The target is an EthD domain-containing protein from Actinomycetes.

Target sequence: MYRIVVNYHHPEDPQAFLEYYRTTHAPLAKNLSGLSNYTWGVAESLDGSQPPYFVSAVLDWPSKEAALADLGSAEGQAASADMANFAQAGASMYALDLETVV

Starting binder: SLHFSQALEAAMASGDPELFKEVFKEVMEELKELREAAKSDEEAARAYRFNTEFMILLVMAGAYNYEQEGMTEAARVAEEMLEELRSQ

Predicted complex (target, then binder):
Amino acid sequence: MYRIVVNYHHPEDPQAFLEYYRTTHAPLAKNLSGLSNYTWGVAESLDGSQPPYFVSAVLDWPSKEAALADLGSAEGQAASADMANFAQAGASMYALDLETVV
Amino acid sequence: SLHFSQALEAAMASGDPELFKEVFKEVMEELKELREAAKSDEEAARAYRFNTEFMILLVMAGAYNYEQEGMTEAARVAEEMLEELRSQ
Repeated sequence: MYRIVVNYHHPEDPQAFLEYYRTTHAPLAKNLSGLSNYTWGVAESLDGSQPPYFVSAVLDWPSKEAALADLGSAEGQAASADMANFAQAGASMYALDLETVV
Repeated sequence: SLHFSQALEAAMASGDPELFKEVFKEVMEELKELREAAKSDEEAARAYRFNTEFMILLVMAGAYNYEQEGMTEAARVAEEMLEELRSQ
């Protein structure tokens, strides 16, 4: 299993970010036909402080090769280009080769 | 940001290794400028990290797809660019 995590920084307008992500970006990005799972959520610090990121998106593929095929596809290019419409505060990302325990 | 990725994606989609090299040189020069700004500007530092991470993903995807399509020279060029990005 191969996972990409995208951590979005706090936007100027959080409600506009959530509306756009929910109604436009996530529907667009789920067209990546190789995805085995795709989830996102608003971050919460366990101590109640402001978290270091606003939203995390988690995308899973069966393999790294499946992820690379999706990212290089027309659907992948459309999803990456759409980030300019809501992620003006920026993001950071990293990948994992997952070990499954359960 | 968006202009970096769009120009590089278009050059990679062409399958022309010479166009890819040319556009990559321009992108790398812009990344160098952003890296210099990153030394004294937190917003520039965040932009530099994101653009570098994102370009690595794009070039990895391109190298894989070229290899699958049997485009050996384009794949080799993409691998060289990946090495250069990772050496930053």

All structures and outcomes here come from computation, not experiment.

## Design 1: Positions 2, 46, 50 and 53

The binder gets isoleucine in place of both Leu2 and Glu53, glutamine in place of Arg46 and tyrosine in place of Phe50. On the target, Leu2 grazes Ala84, Arg46 rests against His9, Phe50 covers Met83, Ala91 and Met93, and Glu53 hydrogen-bonds to the Met93 backbone.

With these changes applied, predicted binding is greatly reduced. No reliable bound structure emerges, so contacts cannot explain the loss.

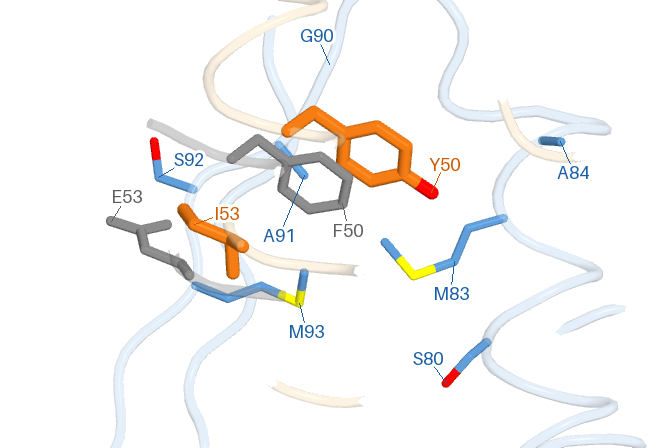
Tyrosine in place of Phe50 and isoleucine in place of Glu53 near target Met83, Ala91 and Met93, with old side chains gray, new ones orange and target residues blue. Here and below, any dashes link polar atoms that lie close in one sampled model; some don't hold up in repeat predictions, and the text doesn't count them.

## Design 2: Positions 53 and 64

Again from the starting binder, this design puts glutamine in place of Glu53 and isoleucine in place of Tyr64, which lies across target Glu65, Leu68 and Ala69.

The prediction flags a large affinity loss, and the binder's placement is uncertain. Either the lost charge or the lost ring could be responsible.

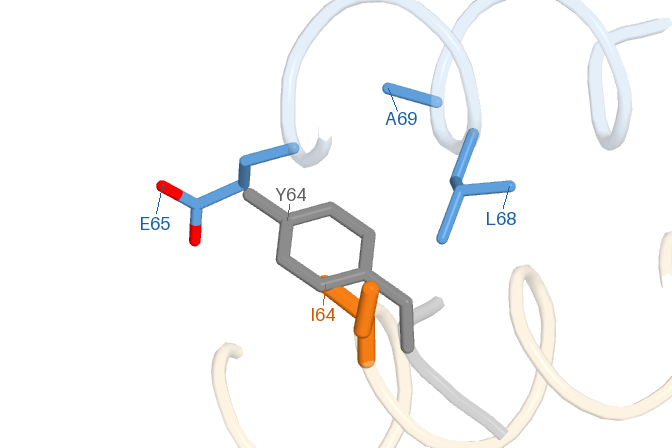
Isoleucine in place of Tyr64, beside target Glu65, Leu68 and Ala69.

## Design 3: Positions 57 and 58

Next come isoleucine in place of Leu57, which touches target Ile4 and Met93, and methionine in place of Leu58, which has no lasting target contact.

The pair is predicted to be strongly favorable and becomes the parent sequence for further changes. Ile57 keeps only target Met93, Met58 finds no steady partner, and binder Phe50 gains target Gly90. These small shifts do not explain so large a gain.

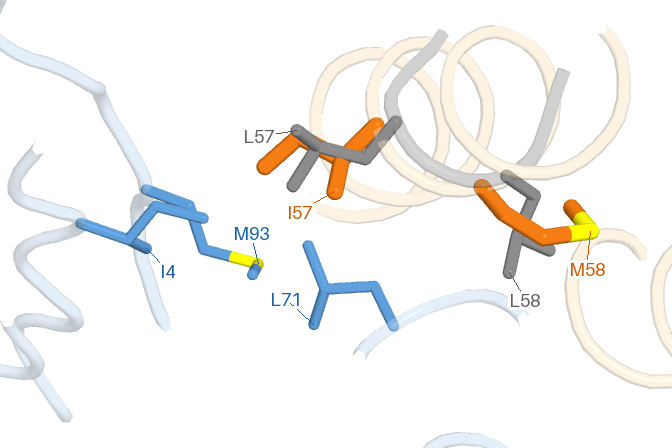
Isoleucine in place of Leu57 and methionine in place of Leu58, with target Ile4, Leu71 and Met93.

## Design 4: Positions 20 and 50

This design has leucine in place of Phe20, off the interface, and aspartate in place of Phe50, which covers target Met83, Gly90, Ala91 and Met93.

Modelled binding is improved, making this the parent sequence. Asp50 hydrogen-bonds to target His9 and still touches Ala91. Binder Glu53 trades packing against target Met93 for a hydrogen bond to Ser92. Polar pairing may compensate for the lost ring, though the two changes are not tested separately.

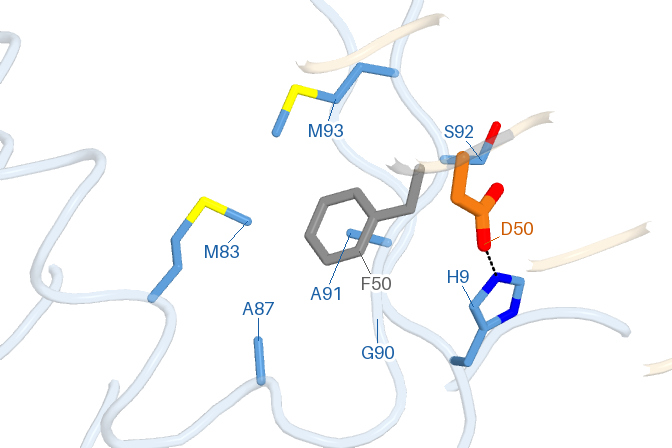
Aspartate in place of Phe50, near target His9, Met83, Ala91 and Ser92.

## Design 5: Positions 46 and 50

The changes are isoleucine in place of Arg46 and alanine in place of Asp50. Both old residues contact target His9.

In this model, the binder appears far worse at binding. Ile46 still reaches His9, but Ala50 only brushes target Ala91, and Glu53 loses its bond to target Ser92. Alanine's inability to hydrogen-bond to His9 is a plausible cause.

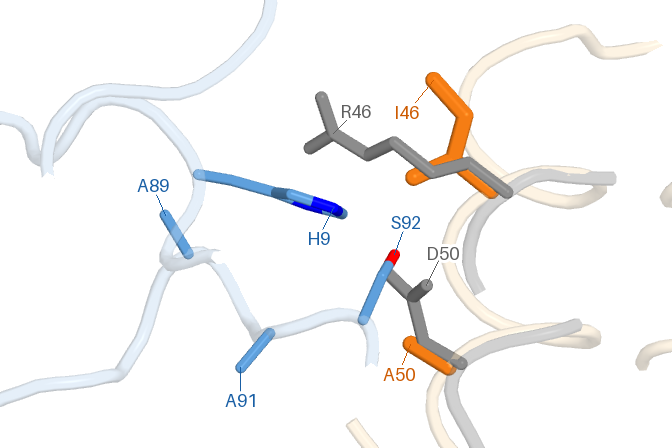
Alanine in place of Asp50 and isoleucine in place of Arg46, near target His9 and Ala91.

## Design 6: Positions 9 and 53

Proline goes in place of Glu9, which touches target Ser80, and glycine in place of Glu53, which hydrogen-bonds to target Ser92 and the Met93 backbone.

This variant is predicted to bind more weakly than the parent sequence. Neither new residue holds a contact, although binder Phe4 picks up target Met83 and Met93. Proline and glycine both tend to destabilize helices, which may add to the cost.

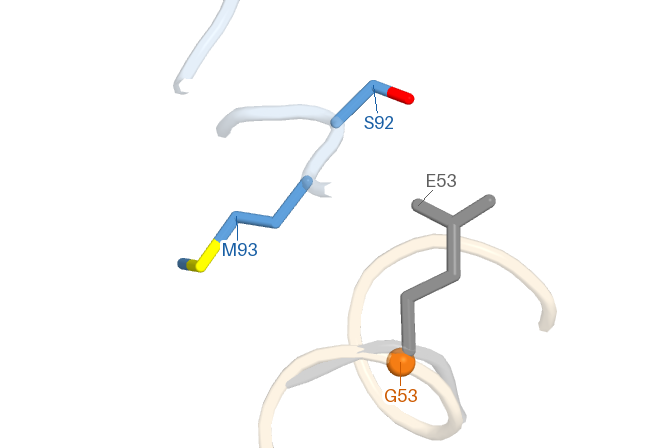
Glycine in place of Glu53, opposite target Ser92 and Met93.

## Design 7: Positions 9, 13, 53 and 60

This design combines aspartate in place of Glu9, glutamine in place of Ala13, histidine in place of Glu53 and leucine in place of Met60. On the target, Glu9 meets Ser80, Ala13 skims Gln77, Glu53 bonds to Ser92 and Met93, and Met60 leans on Leu68.

With these applied, binding is expected to be reduced. Gln13 settles against target Gln77, but the other new residues make only glancing contact. Losing Glu53's hydrogen bonds probably contributes.

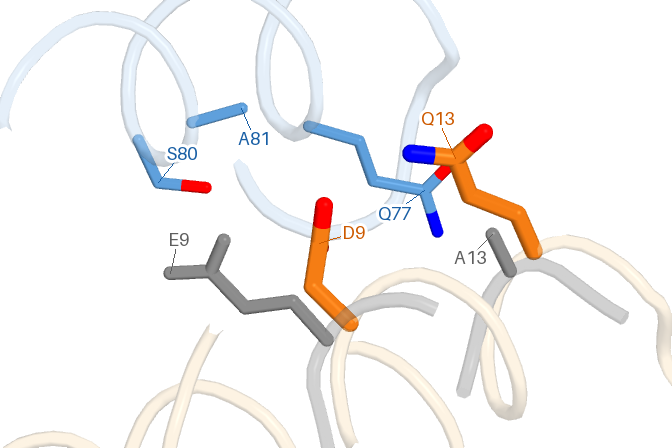
Aspartate in place of Glu9 and glutamine in place of Ala13, beside target Gln77, Ser80 and Ala81.

## Design 8: Positions 50, 59, 60 and 65

Here the binder has asparagine in place of Asp50, leucine in place of Val59, glutamate in place of Met60 and alanine in place of Asn65. On the target, Asp50 engages His9 and Ala91, Met60 touches Leu68, and Asn65 meets Gly72 and hydrogen-bonds to the Leu68 backbone. Val59 has no steady partner.

The model flags a large drop in affinity. Asn50 hydrogen-bonds to target His9 and Ser92, and Glu60 forms a salt bridge with target Lys64. These apparently cannot offset the lost contacts with target Leu68 and Glu53's lost bond to Ser92.

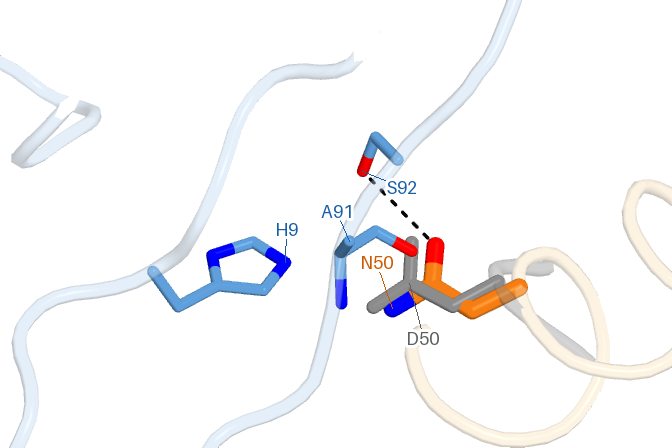
Asparagine in place of Asp50, with target His9, Ala91 and Ser92.

## Design 9: Positions 2, 53, 54 and 64

The changes are methionine in place of Leu2, lysine in place of Glu53, leucine in place of Phe54 and alanine in place of Tyr64. On the target, Leu2 grazes Ala84 and Ala87, Glu53 bonds to Ser92 and Met93, Phe54 touches Ser80 and Met93, and Tyr64 covers the helix around Leu68.

The set is computed to be strongly unfavorable, with no dependable binding orientation. Reversing the charge at 53 and removing the ring at 64 are both suspects.

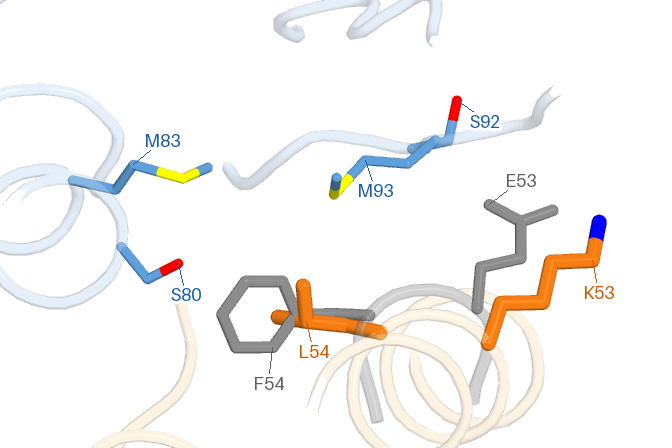
Lysine in place of Glu53 and leucine in place of Phe54, near target Ser80, Ser92 and Met93.

## Design 10: Positions 13, 46, 50 and 53

This design puts threonine in place of Ala13, tyrosine in place of Arg46, methionine in place of Asp50 and glutamine in place of Glu53. Ala13 brushes target Gln77, while the others hold target His9 and the strand from Ala91 to Met93.

Predicted binding is severely impaired, and no trustworthy complex forms. Disturbing several polar anchors together may be the reason.

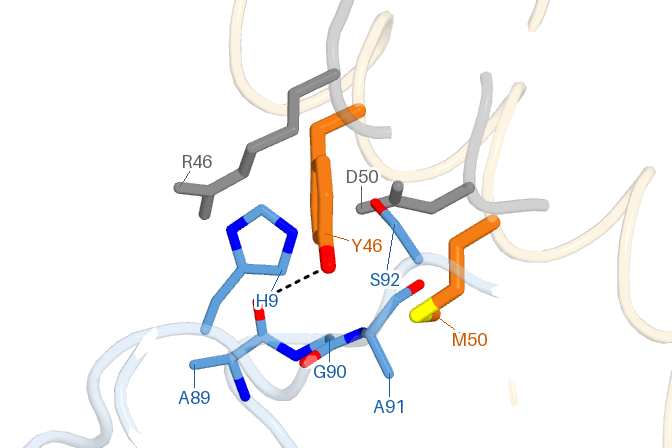
Tyrosine in place of Arg46 and methionine in place of Asp50, near target His9, Ala91 and Ser92.

## Design 11: Positions 46 and 61

Tyrosine goes in place of Arg46, which sits against target His9, and methionine in place of Ala61, which nestles against target Leu68 and Leu71.

In this model, the pair leaves the binder much worse at binding, with no convincing placement. Methionine may be too big for alanine's space, though Tyr46 could share the blame.

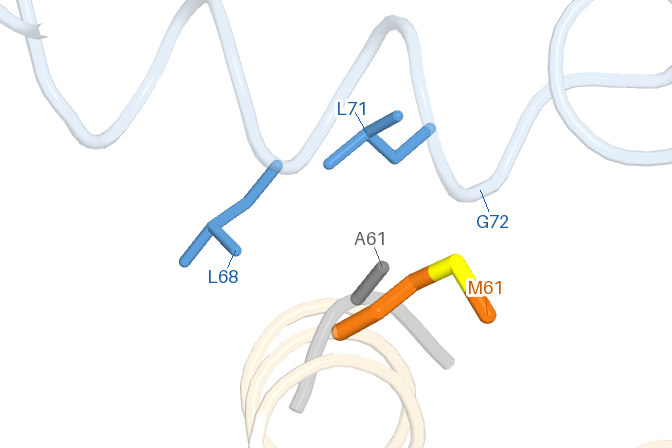
Methionine in place of Ala61, beside target Leu68, Leu71 and Gly72.

## Design 12: Positions 13 and 50

Next are serine in place of Ala13, which skims target Gln77, and phenylalanine in place of Asp50, the partner of target His9 and Ala91.

This variant is a far weaker predicted binder than the parent sequence. Ser13 hydrogen-bonds to Gln77, and Phe50 covers target Met83, Ala91 and Met93. The bonds to target His9 and Ser92 disappear, and in this setting the added packing seems not to repay them.

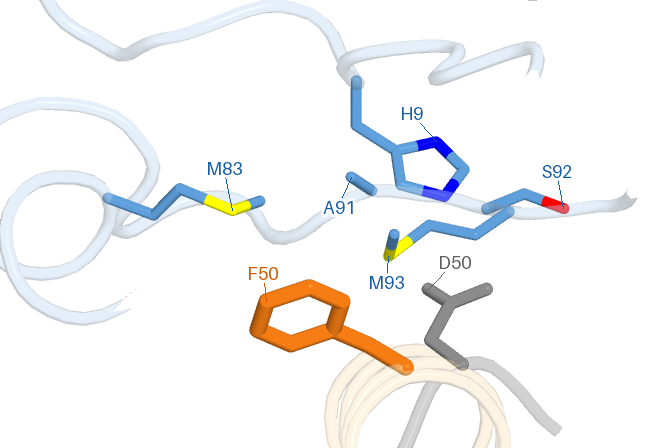
Phenylalanine in place of Asp50, with target His9, Met83, Ala91 and Met93.

## Design 13: Positions 5, 54, 57 and 60

The binder gets alanine in place of Ser5, leucine in place of both Phe54 and Ile57, and tryptophan in place of Met60. Ser5 has no steady contact. On the target, Phe54 touches Ser80 and Met93, Ile57 meets Met93, and Met60 meets Leu68.

With these applied, predicted binding is enhanced, and this becomes the parent sequence. Trp60 spreads over target Tyr2, Lys64 and Leu68, Leu54 adds target Met83, and Leu57 makes only light contact. Binder Ser1 gains a backbone hydrogen bond with target Gln88. Broader packing plausibly outweighs the hydrogen bonds lost to target Ser92 and Leu68, but no single change can take the credit.

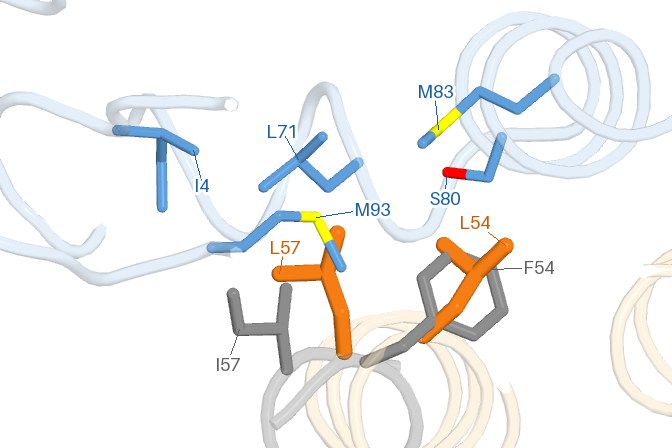
Leucine in place of Phe54 and Ile57, among target Ile4, Leu71, Ser80, Met83 and Met93.

## Design 14: Positions 6 and 9

This design has tyrosine in place of Gln6 and proline in place of Glu9. Gln6 touches target Ala81 and Ala84 and hydrogen-bonds to Asn85, while Glu9 lies along target Gln77, Ala78 and Ala81.

The prediction flags an affinity loss. Tyr6 keeps the Asn85 bond and Pro9 keeps Gln77 and Ala81, but binder Ser1 and Leu2 let go of target Gln88, Met83 and Ala84. Proline may distort the first helix and shift the binder's N-terminus.

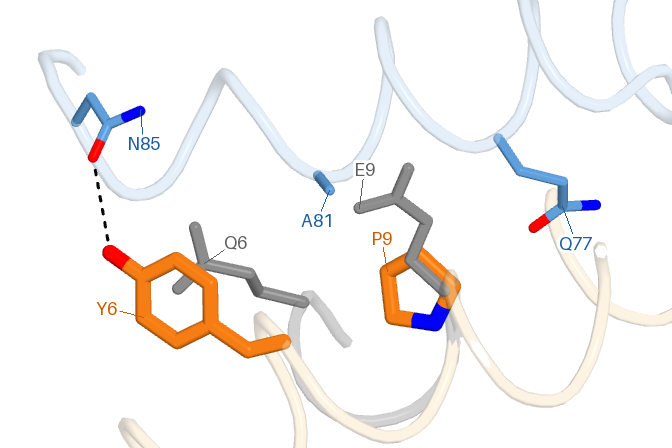
Tyrosine in place of Gln6 and proline in place of Glu9 near target Gln77, Ala81 and Asn85, with the old binder overlaid on the new pose.

## Design 15: Positions 2 and 61

Isoleucine goes in place of Leu2, now against target Met83, Ala84 and Gly90, and arginine in place of Ala61, against target Leu68 and Leu71.

The pair is modelled as strongly unfavorable, and the bound structure is unreliable. As in design 11, a long side chain at 61 probably crowds the target helix, although Ile2 may also contribute.

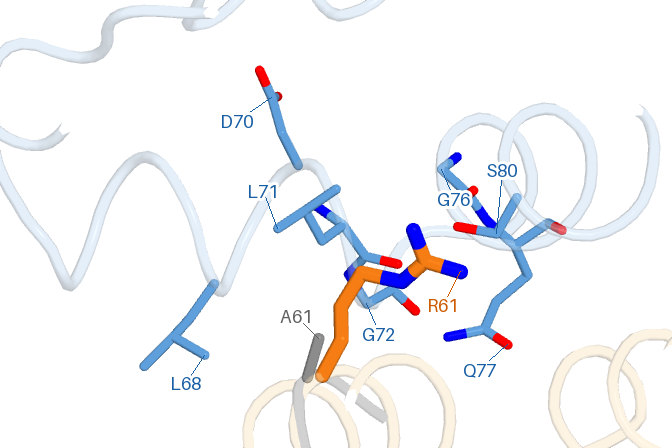
Arginine in place of Ala61, overlaid on the parent's pose near target Leu68, Leu71 and Gly72.

## Design 16: Positions 43 and 50

The changes are lysine in place of Glu43, which has no lasting target contact, and phenylalanine in place of Asp50, which hydrogen-bonds to target His9 and the Ala91 backbone.

Predicted binding is roughly preserved, and the parent sequence stays. Lys43 forms a salt bridge with target Glu12 and Phe50 covers target Met83, Ala87, Gly90 and Ala91, while the binder's N-terminus loses contacts. The salt bridge or the changes from design 13 may explain why phenylalanine fares better than in design 12.

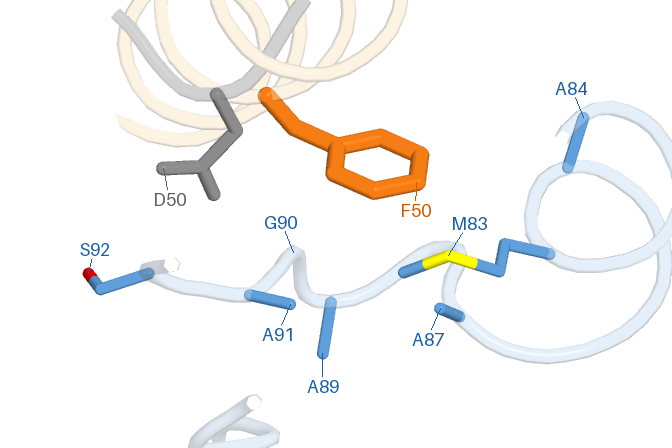
Phenylalanine in place of Asp50, beside target Met83, Ala87, Gly90 and Ala91.

## What this target wants

The best sequence, predicted to bind far better than the start, is design 13: SLHFAQALEAAMASGDPELLKEVFKEVMEELKELREAAKSDEEAARAYRDNTELMILMVWAGAYNYEQEGMTEAARVAEEMLEELRSQ

It differs from the start by carrying Ala5, Leu20, Asp50, Leu54, Met58 and Trp60.

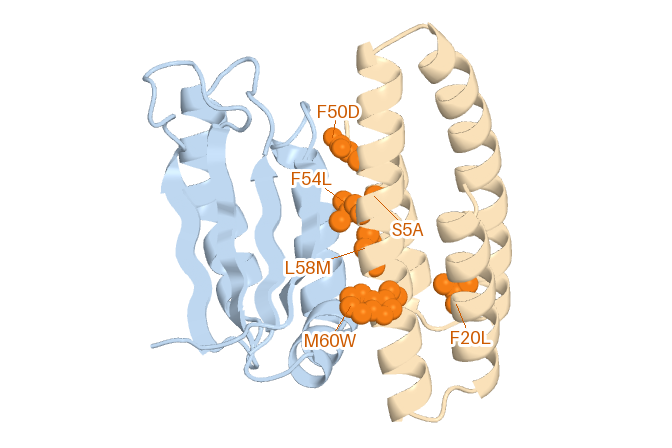
The final complex, with the target pale blue, the binder pale orange and side chains that differ from the start as orange spheres.

The predictions favor an interface carried mainly by the binder's third helix. At its polar end, Arg46 and Asp50 meet target His9, and Glu53 hydrogen-bonds to the target's Met93 backbone. Further along, they favor nonpolar packing: Leu54 against target Met83 and Met93, Met58 against target Ser80, and aromatic Trp60 and Tyr64 flanking a small Ala61 around target Leu68. Binder Leu2, Gln6 and Glu9 add support along the target helix from Gln77 to Asn85.

They disfavor replacing Glu53, enlarging Ala61, removing the Tyr64 ring or putting proline at position 9. Aspartate is the safest choice at 50, although phenylalanine is tolerated in one setting. Because every design combines changes, each of these preferences remains an inference.